# Designing a minibinder against a plasmid stabilization protein

The target is a bacterial plasmid stabilization protein.

Target sequence: MTRLVYRAAARRALAEIAAHIARESGSRSVAENFVDRLVAYCEKLASLPGLLGRPRPELGRDYRSIPFGNYVILLRYADQDGPRSGIYIVHIIHGARDIEAVSEPFDRDPDA

Starting binder: SEAEKFYSKLEKLVKNKDIEGLKKFKNKISKVKEKADSDILEDWASYGEGLVEQLIAFLEKGQQEKALKEVRELAKVADGKNFEKFAKEVLAQ

Modelled complex:
């Protein structure tokens, strides 16, 4: 019933985050642990009945952001309360970045 | 940890169907949001406000089991140091 889909930008971000943490920590294990926890968190969000995170109307209807570590998960809820309800992980960005600066690519090609 | 205390308090309020306690807890979160000195703390406060609103709504609909599930599952994946700071500030209110 509840779907969890990672968009292309989010999948690339996960790889970049893993590479960054491995470089900064000197440990692939530290990087893998962080990504595993982030993915587990997204899976939990998808399994829960509520709408979570801060609304982001500047990105579009049904967009929200939720922090995790020093990162912000950008997500969109689809088909709320319907049989096809789901969560799209649209992007994952460092918390210091300007979320509005990344919004244009999502609006034009949210399924890429 | 402060994250454990945060969710434990929410769980107790939900178990007791204490909507007034939940409203007071939301007010504490709102005070932390007003004083937030970083975007990440403000984001956690916005998250916390929304969470408590959903818990109240579940209880008002007689859906205590859904509210308990949400609190318990979120407690298992609590974010590290940034959430600990947020939780500490809320609990200090």
């Amino acid at each position: 019933m509840t779907r969890l889909v990672y968009r292309a930008a989010a999948r690339r971000a996960l790889a970049e985050i893993a590479a960054h943490i491995a470089r900064e920590s000197g440990s692939r294990s530290v990087a893998e642990n962080f990504v595993d926890r982030l993915v587990a968190y997204c899976e939990k969000l998808a399994s829960l009945p509520g709408l979570l995170g801060r609304p982001r109307p500047e990105l579009g209807r049904d967009y929200r952001s939720i922090p995790f570590g020093n990162y912000v998960i950008l997500l969109r809820y689809a088909d709320q309360d319907g049989p096809r309800s789901g969560i799209y992980i649209v992007h994952i960005i460092h918390g210091a970045r300007d979320i509005e600066a990344v919004s244009e690519p999502f609006d034009r090609d949210p399924d890429a | 940890s402060e994250a454990e205390k945060f969710y434990s308090k929410l769980e107790k309020l939900v178990k007791n169907k204490d909507i007034e306690g939940l409203k007071k807890f939301k007010n504490k979160i709102s005070k932390v949001k007003e004083k937030a000195d970083s975007d990440i703390l403000e984001d956690w406060a916005s998250y916390g406000e929304g969470l408590v609103e959903q818990l109240i709504a579940f209880l008002e609909k007689g859906q205590q089991e859904k509210a308990l599930k949400e609190v318990r599952e979120l407690a298992k994946v609590a974010d590290g140091k940034n959430f600990e700071k947020f939780a500490k500030e809320v609990l200090a209110q």

Every structure and binding effect here, however plausible, is computed rather than measured.

## The binder's third and fourth helices

Q: The starting binder has no reliable placement on the target, so its contacts are unknown. Does mutating its tyrosine 47 to alanine, in helix 3, make the association less stable?

A: Yes, predicted stability falls. The variant cannot be placed reliably either, so no contacts explain why.

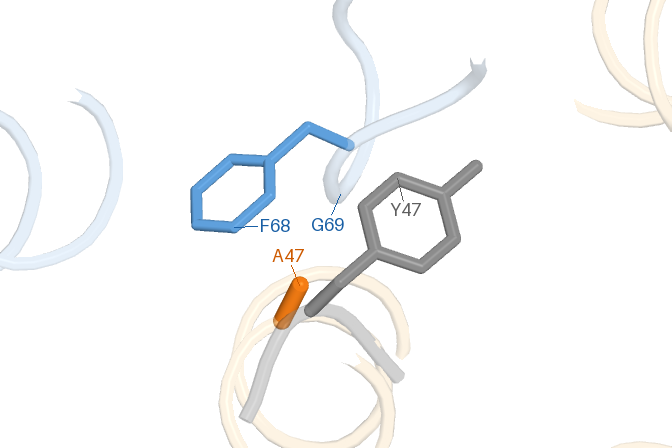
Tyrosine 47 to alanine near target Phe68 and Gly69, with the old binder overlaid on the new pose (old side chain gray, new orange, target residues blue). The close-ups each come from a single predicted structure, whose polar contacts are dashed; the text follows the consensus of the predictions, so the two can differ.

Q: How does tryptophan 44 to tyrosine, also in helix 3, look for binding?

A: Poor; predicted binding deteriorates, and the binder's position stays uncertain.

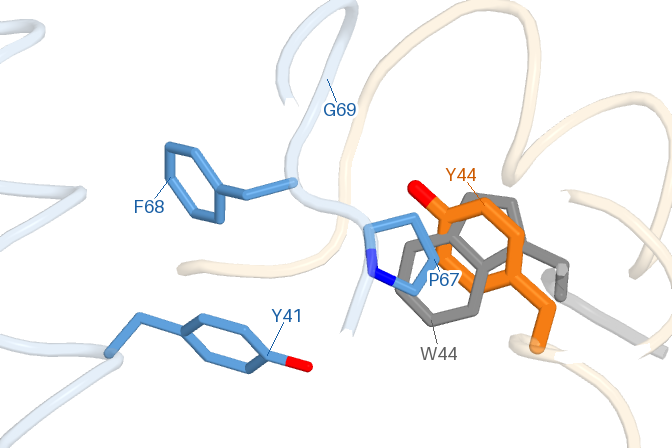
Tryptophan 44 to tyrosine, with target Tyr41, Pro67, Phe68 and Gly69.

Q: If tryptophan 44 to aspartate goes into the binder, is the complex more or less stable?

A: Less stable, in the prediction, again without a trustworthy structure to interpret.

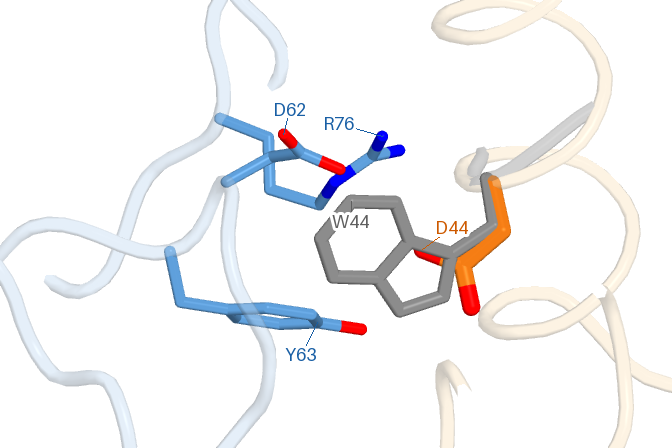
Tryptophan 44 to aspartate, overlaid in the new pose, with target Asp62, Tyr63 and Arg76.

Q: A quick check on lysine 69 to threonine, in helix 4: gain, loss, or wash?

A: A predicted loss, with the interface still unresolved.

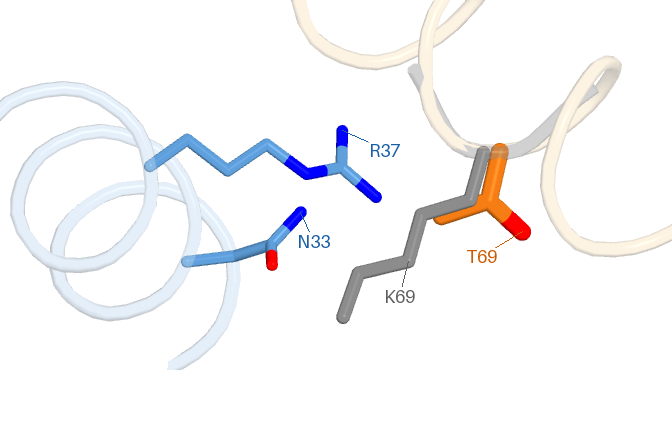
Lysine 69 to threonine, overlaid in the new pose, with target Asn33 and Arg37.

Q: Does the neighbouring mutation, glutamate 70 to arginine, weaken the interaction?

A: Yes, it is expected to. No dependable placement emerges, and the starting binder remains the running best.

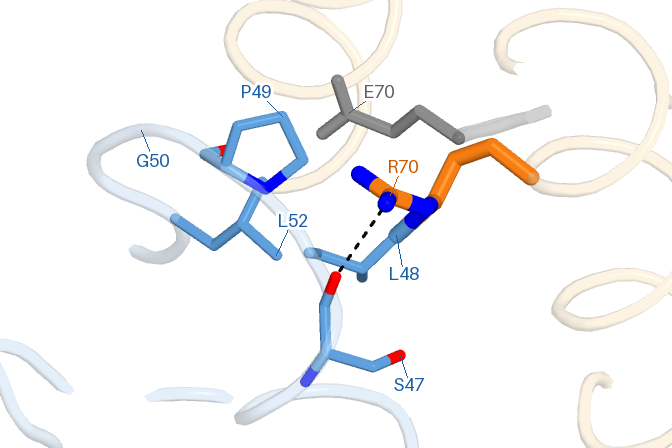
Glutamate 70 to arginine, with target Leu48, Pro49 and Leu52.

Q: Is aspartate 43 to glutamate, in helix 3, worth synthesizing for tighter binding?

A: Very likely: predicted binding improves greatly, and this becomes the running best. The binder now takes a definite position, with its Glu43 forming salt bridges to target Arg54 and Arg56, hydrogen bonding to Ser65 and resting against Pro67 and Ala96. Glutamate has aspartate's charge but is one methylene longer, so the difference is probably reach.

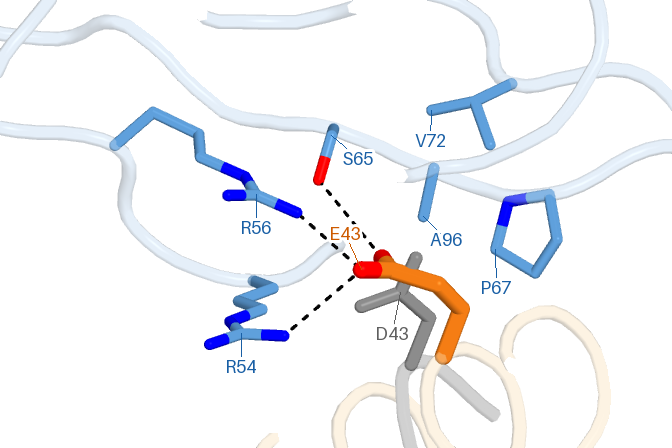
Aspartate 43 to glutamate, with target Arg54, Arg56, Ser65 and Pro67.

## Along the target loop from Leu48 to Arg56

Q: Binder Glu70 only grazes target Leu48, Gly50 and Leu52. Does glutamate 70 to isoleucine make the association less stable?

A: No, the modelled association becomes more stable, and the mutation is kept. Ile70 packs against target Pro49, and a nonpolar side chain plausibly suits this greasy stretch better than a charge. Elsewhere, binder Tyr47 and Lys69 pick up target Pro67 and Leu48 respectively, while binder Leu74 and Asp79 let go of target Leu52 and Arg37.

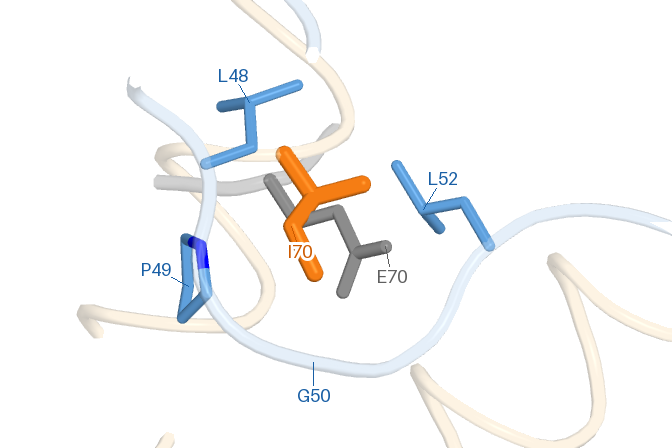
Glutamate 70 to isoleucine, with target Leu48, Pro49, Gly50 and Leu52.

Q: Binder Ser46 lies against target Arg54, and binder Lys69 against target Leu48. How do serine 46 to glycine and lysine 69 to isoleucine look together?

A: Promising: predicted binding improves, and both join the running best. The new residues only brush the target, and binder Tyr47 loses target Pro67. However, binder Glu42 gains a salt bridge to target Arg54, which also comes close to the like charge of binder Lys33. The bridge may explain the gain, but neither mutation can be credited alone.

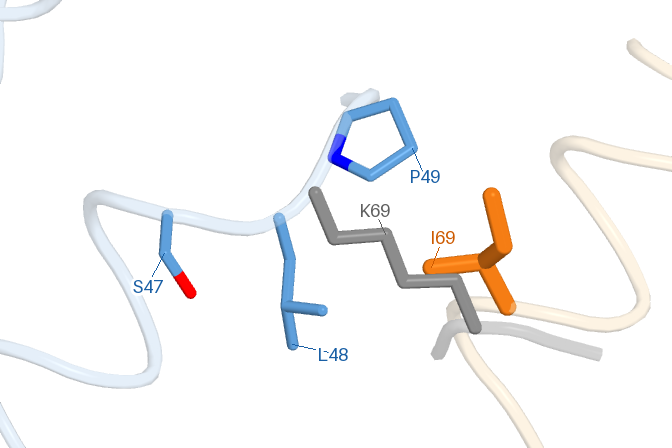
Lysine 69 to isoleucine, with target Ser47, Leu48 and Pro49.

## The start of helix 3

Q: Binder Asp39 and Glu43 both touch target Ala96, and Glu43 also holds target Arg54, Arg56 and Ser65. With aspartate 39 to tryptophan and glutamate 43 to tryptophan, is the complex more or less stable?

A: Far less stable, by prediction. Trp39 still touches target Ala96 and Trp43 meets target Val72 and Gly95, but position 43 loses its salt bridges and hydrogen bond, and binder Ile40 leaves target Asn70. The lost polar contacts are the likely cost, though this trial cannot separate the mutations.

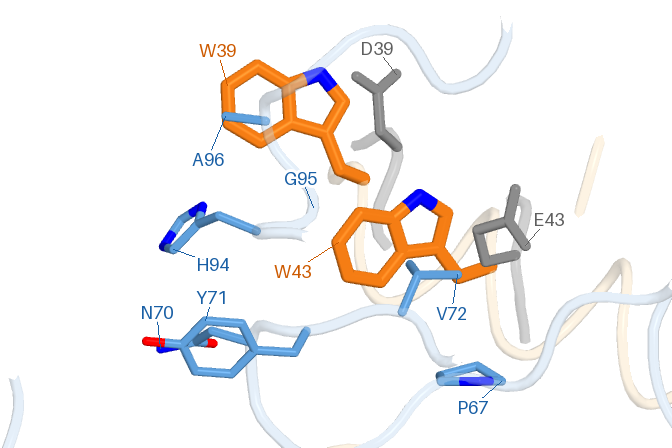
Aspartate 39 to tryptophan and glutamate 43 to tryptophan, with target Val72, Gly95 and Ala96.

Q: In the running best, Ile40 rests on target Asn70 and Gly95. Isoleucine 40 to glutamate: gain, loss, or wash?

A: A predicted wash, so isoleucine stays. Glu40 makes no lasting contact, while binder Tyr47 gains target Gly53 and Pro67. Either the packing at 40 matters little or the shift compensates for it.

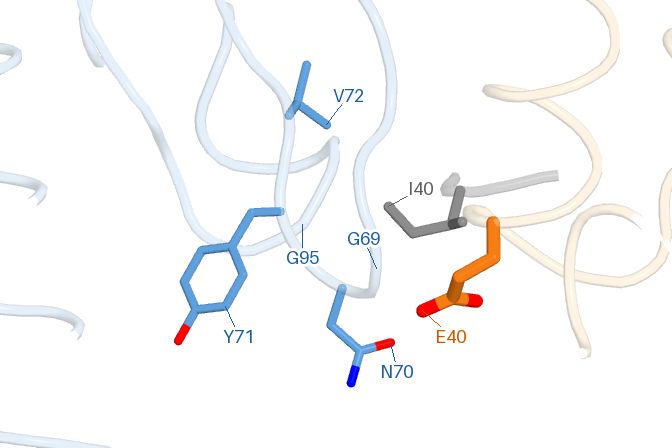
Isoleucine 40 to glutamate, with target Asn70, Val72 and Gly95.

## Around target Pro49

Q: Binder Ile70 now sits against target Pro49 and Leu52. Does isoleucine 70 to lysine weaken the interaction?

A: Yes, the computed interaction weakens. Lys70 hydrogen bonds to the backbone of target Pro49 and Leu51, and binder Tyr47 and Ile69 gain packing, but binder Glu43 loses its bond to target Ser65. The new contacts apparently do not repay these changes, perhaps because a charge is costly to draw out of water. Ile70 stays.

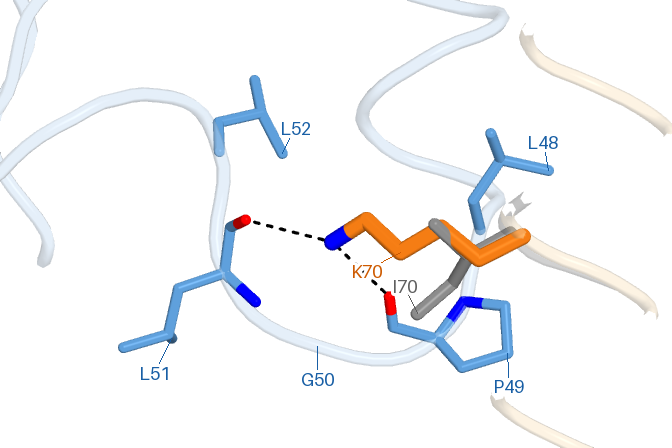
Isoleucine 70 to lysine, with target Pro49, Leu51 and Leu52.

Q: Binder Phe58, in helix 3, covers target Pro49 and Gly50. Is phenylalanine 58 to tryptophan worth synthesizing for tighter binding?

A: Probably not; predicted binding looks unchanged, and phenylalanine is retained. Trp58 keeps the packing with target Pro49 and hydrogen bonds to its backbone, but gives up Gly50, seemingly an even trade.

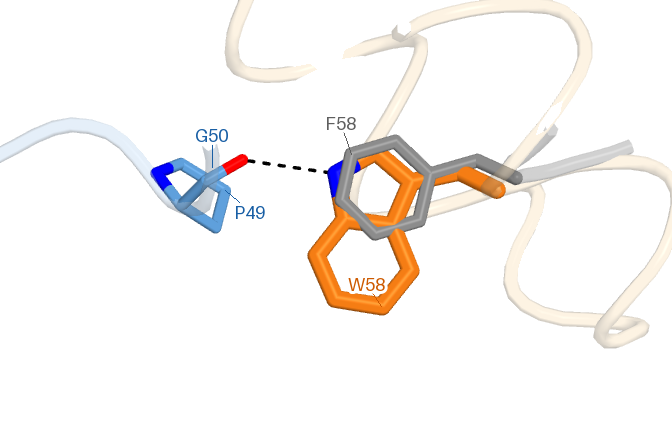
Phenylalanine 58 to tryptophan, with target Pro49 and Gly50.

## The target's charged side chains

Q: Binder Glu43 engages target Arg54, Arg56, Ser65 and Ala96. Binder Gln54, further along helix 3, touches target Gly50 and Leu51 and bonds to the latter's backbone. Do glutamate 43 to valine and glutamine 54 to valine make the association less stable?

A: Yes, predicted stability drops sharply. The binder no longer has a reliable position, so neither valine's contacts can be read.

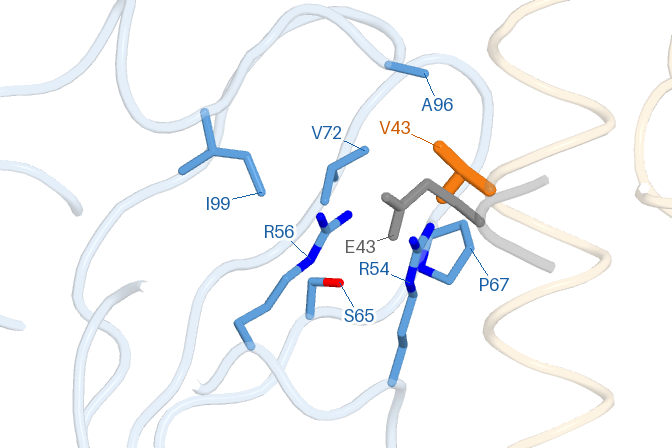
Glutamate 43 to valine in the double mutant, with target Arg54, Arg56 and Ser65.

Q: Starting from those same Glu43 contacts, how does glutamate 43 to valine look alone?

A: Very poor; predicted binding deteriorates badly, and Glu43 stays. Val43 nestles against target Pro67 and Val72 but cannot pair with the arginines, suggesting that packing is no substitute for charge here. This mutation suffices for a large loss, leaving the importance of binder Gln54 uncertain.

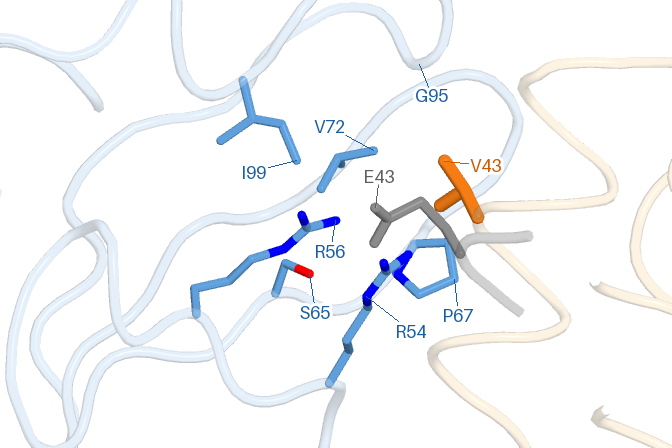
Glutamate 43 to valine alone, with target Arg54, Arg56, Pro67 and Val72.

Q: Binder Phe58 lies on target Pro49 and Gly50, while Glu73, in binder helix 4, forms a salt bridge with target Lys44 and touches Leu48. With phenylalanine 58 to isoleucine and glutamate 73 to leucine, is the complex more or less stable?

A: Much less stable in the model, so neither is kept. Ile58 has no consistent contact, and Leu73 touches target Lys44 and Leu48 without the salt bridge. Either loss, or both, could be responsible.

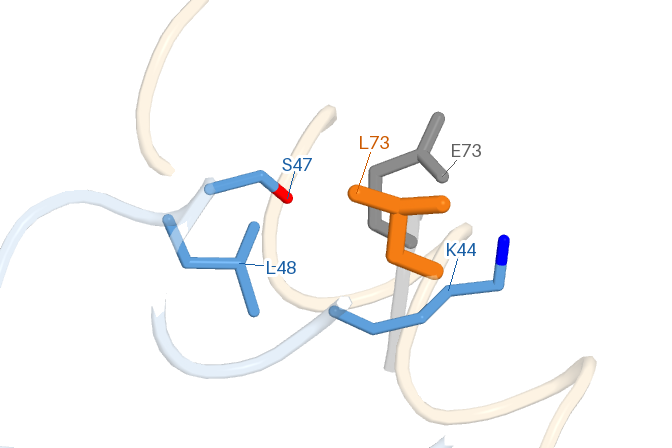
Glutamate 73 to leucine, with target Lys44, Ser47 and Leu48.

## The aromatic side chains of helix 3

Q: In the running best, Trp44 leans on target Pro67. Does tryptophan 44 to tyrosine weaken the interaction in this setting?

A: No, the predicted interaction tightens, giving a new running best. Tyr44 keeps target Pro67 and adds a hydrogen bond to the backbone of target Gly69. Binder Tyr47 also regains Pro67, and binder Ala78 and Asp79 form backbone hydrogen bonds with target Arg37. The same mutation fares worse in the starting binder, so the hydroxyl probably helps only once the helix is anchored.

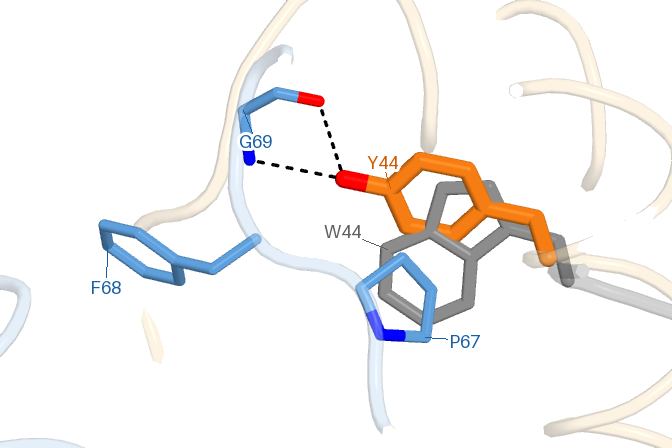
Tryptophan 44 to tyrosine, with target Pro67, Phe68 and Gly69.

Q: Binder Phe58 still covers target Pro49 and Gly50. Is phenylalanine 58 to tyrosine expected to weaken the interaction?

A: No, the modelled interaction is essentially unaffected, and phenylalanine stays. Tyr58 preserves the packing and bonds to the backbone of target Gly50. Binder Gln54 gains contacts with target Gly50 and Leu51, but binder Glu43 loses target Ser65 and Pro67, so the changes may cancel.

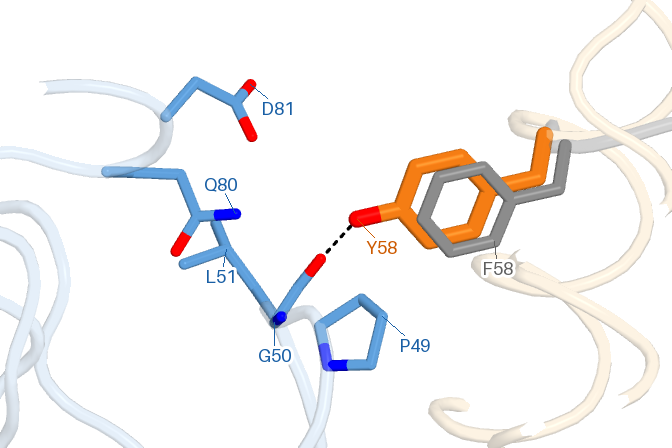
Phenylalanine 58 to tyrosine, with target Pro49, Gly50 and Leu51.

## The whole interface

The overall best carries aspartate 43 to glutamate, tryptophan 44 to tyrosine, serine 46 to glycine, lysine 69 to isoleucine and glutamate 70 to isoleucine. It is predicted to bind far better than the start.

Final binder: SEAEKFYSKLEKLVKNKDIEGLKKFKNKISKVKEKADSDILEEYAGYGEGLVEQLIAFLEKGQQEKALIIVRELAKVADGKNFEKFAKEVLAQ

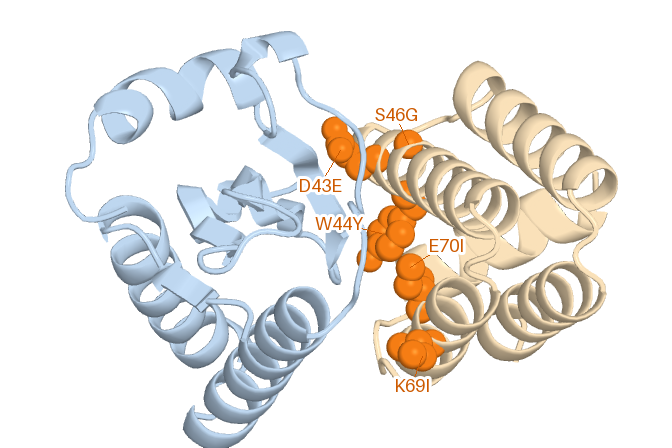
The final complex, with the target pale blue, the binder pale orange and the mutated side chains as orange spheres.

Above all, the predictions favor glutamate at binder position 43, reaching target Arg54, Arg56 and Ser65. With that anchor present, they favor tyrosine at 44, against target Pro67 and Gly69, and nonpolar isoleucine at 70, against target Pro49 and Leu52. Binder Gly46 and Ile69 are supported only as a pair. At 58, phenylalanine, tyrosine and tryptophan serve about equally.

They disfavor a shorter or hydrophobic side chain at 43, a charge at 70, and giving up both the ring at 58 and the salt bridge from binder Glu73 to target Lys44. An extra hydrogen bond does not by itself ensure better predicted binding, so each should be weighed against the contacts it displaces.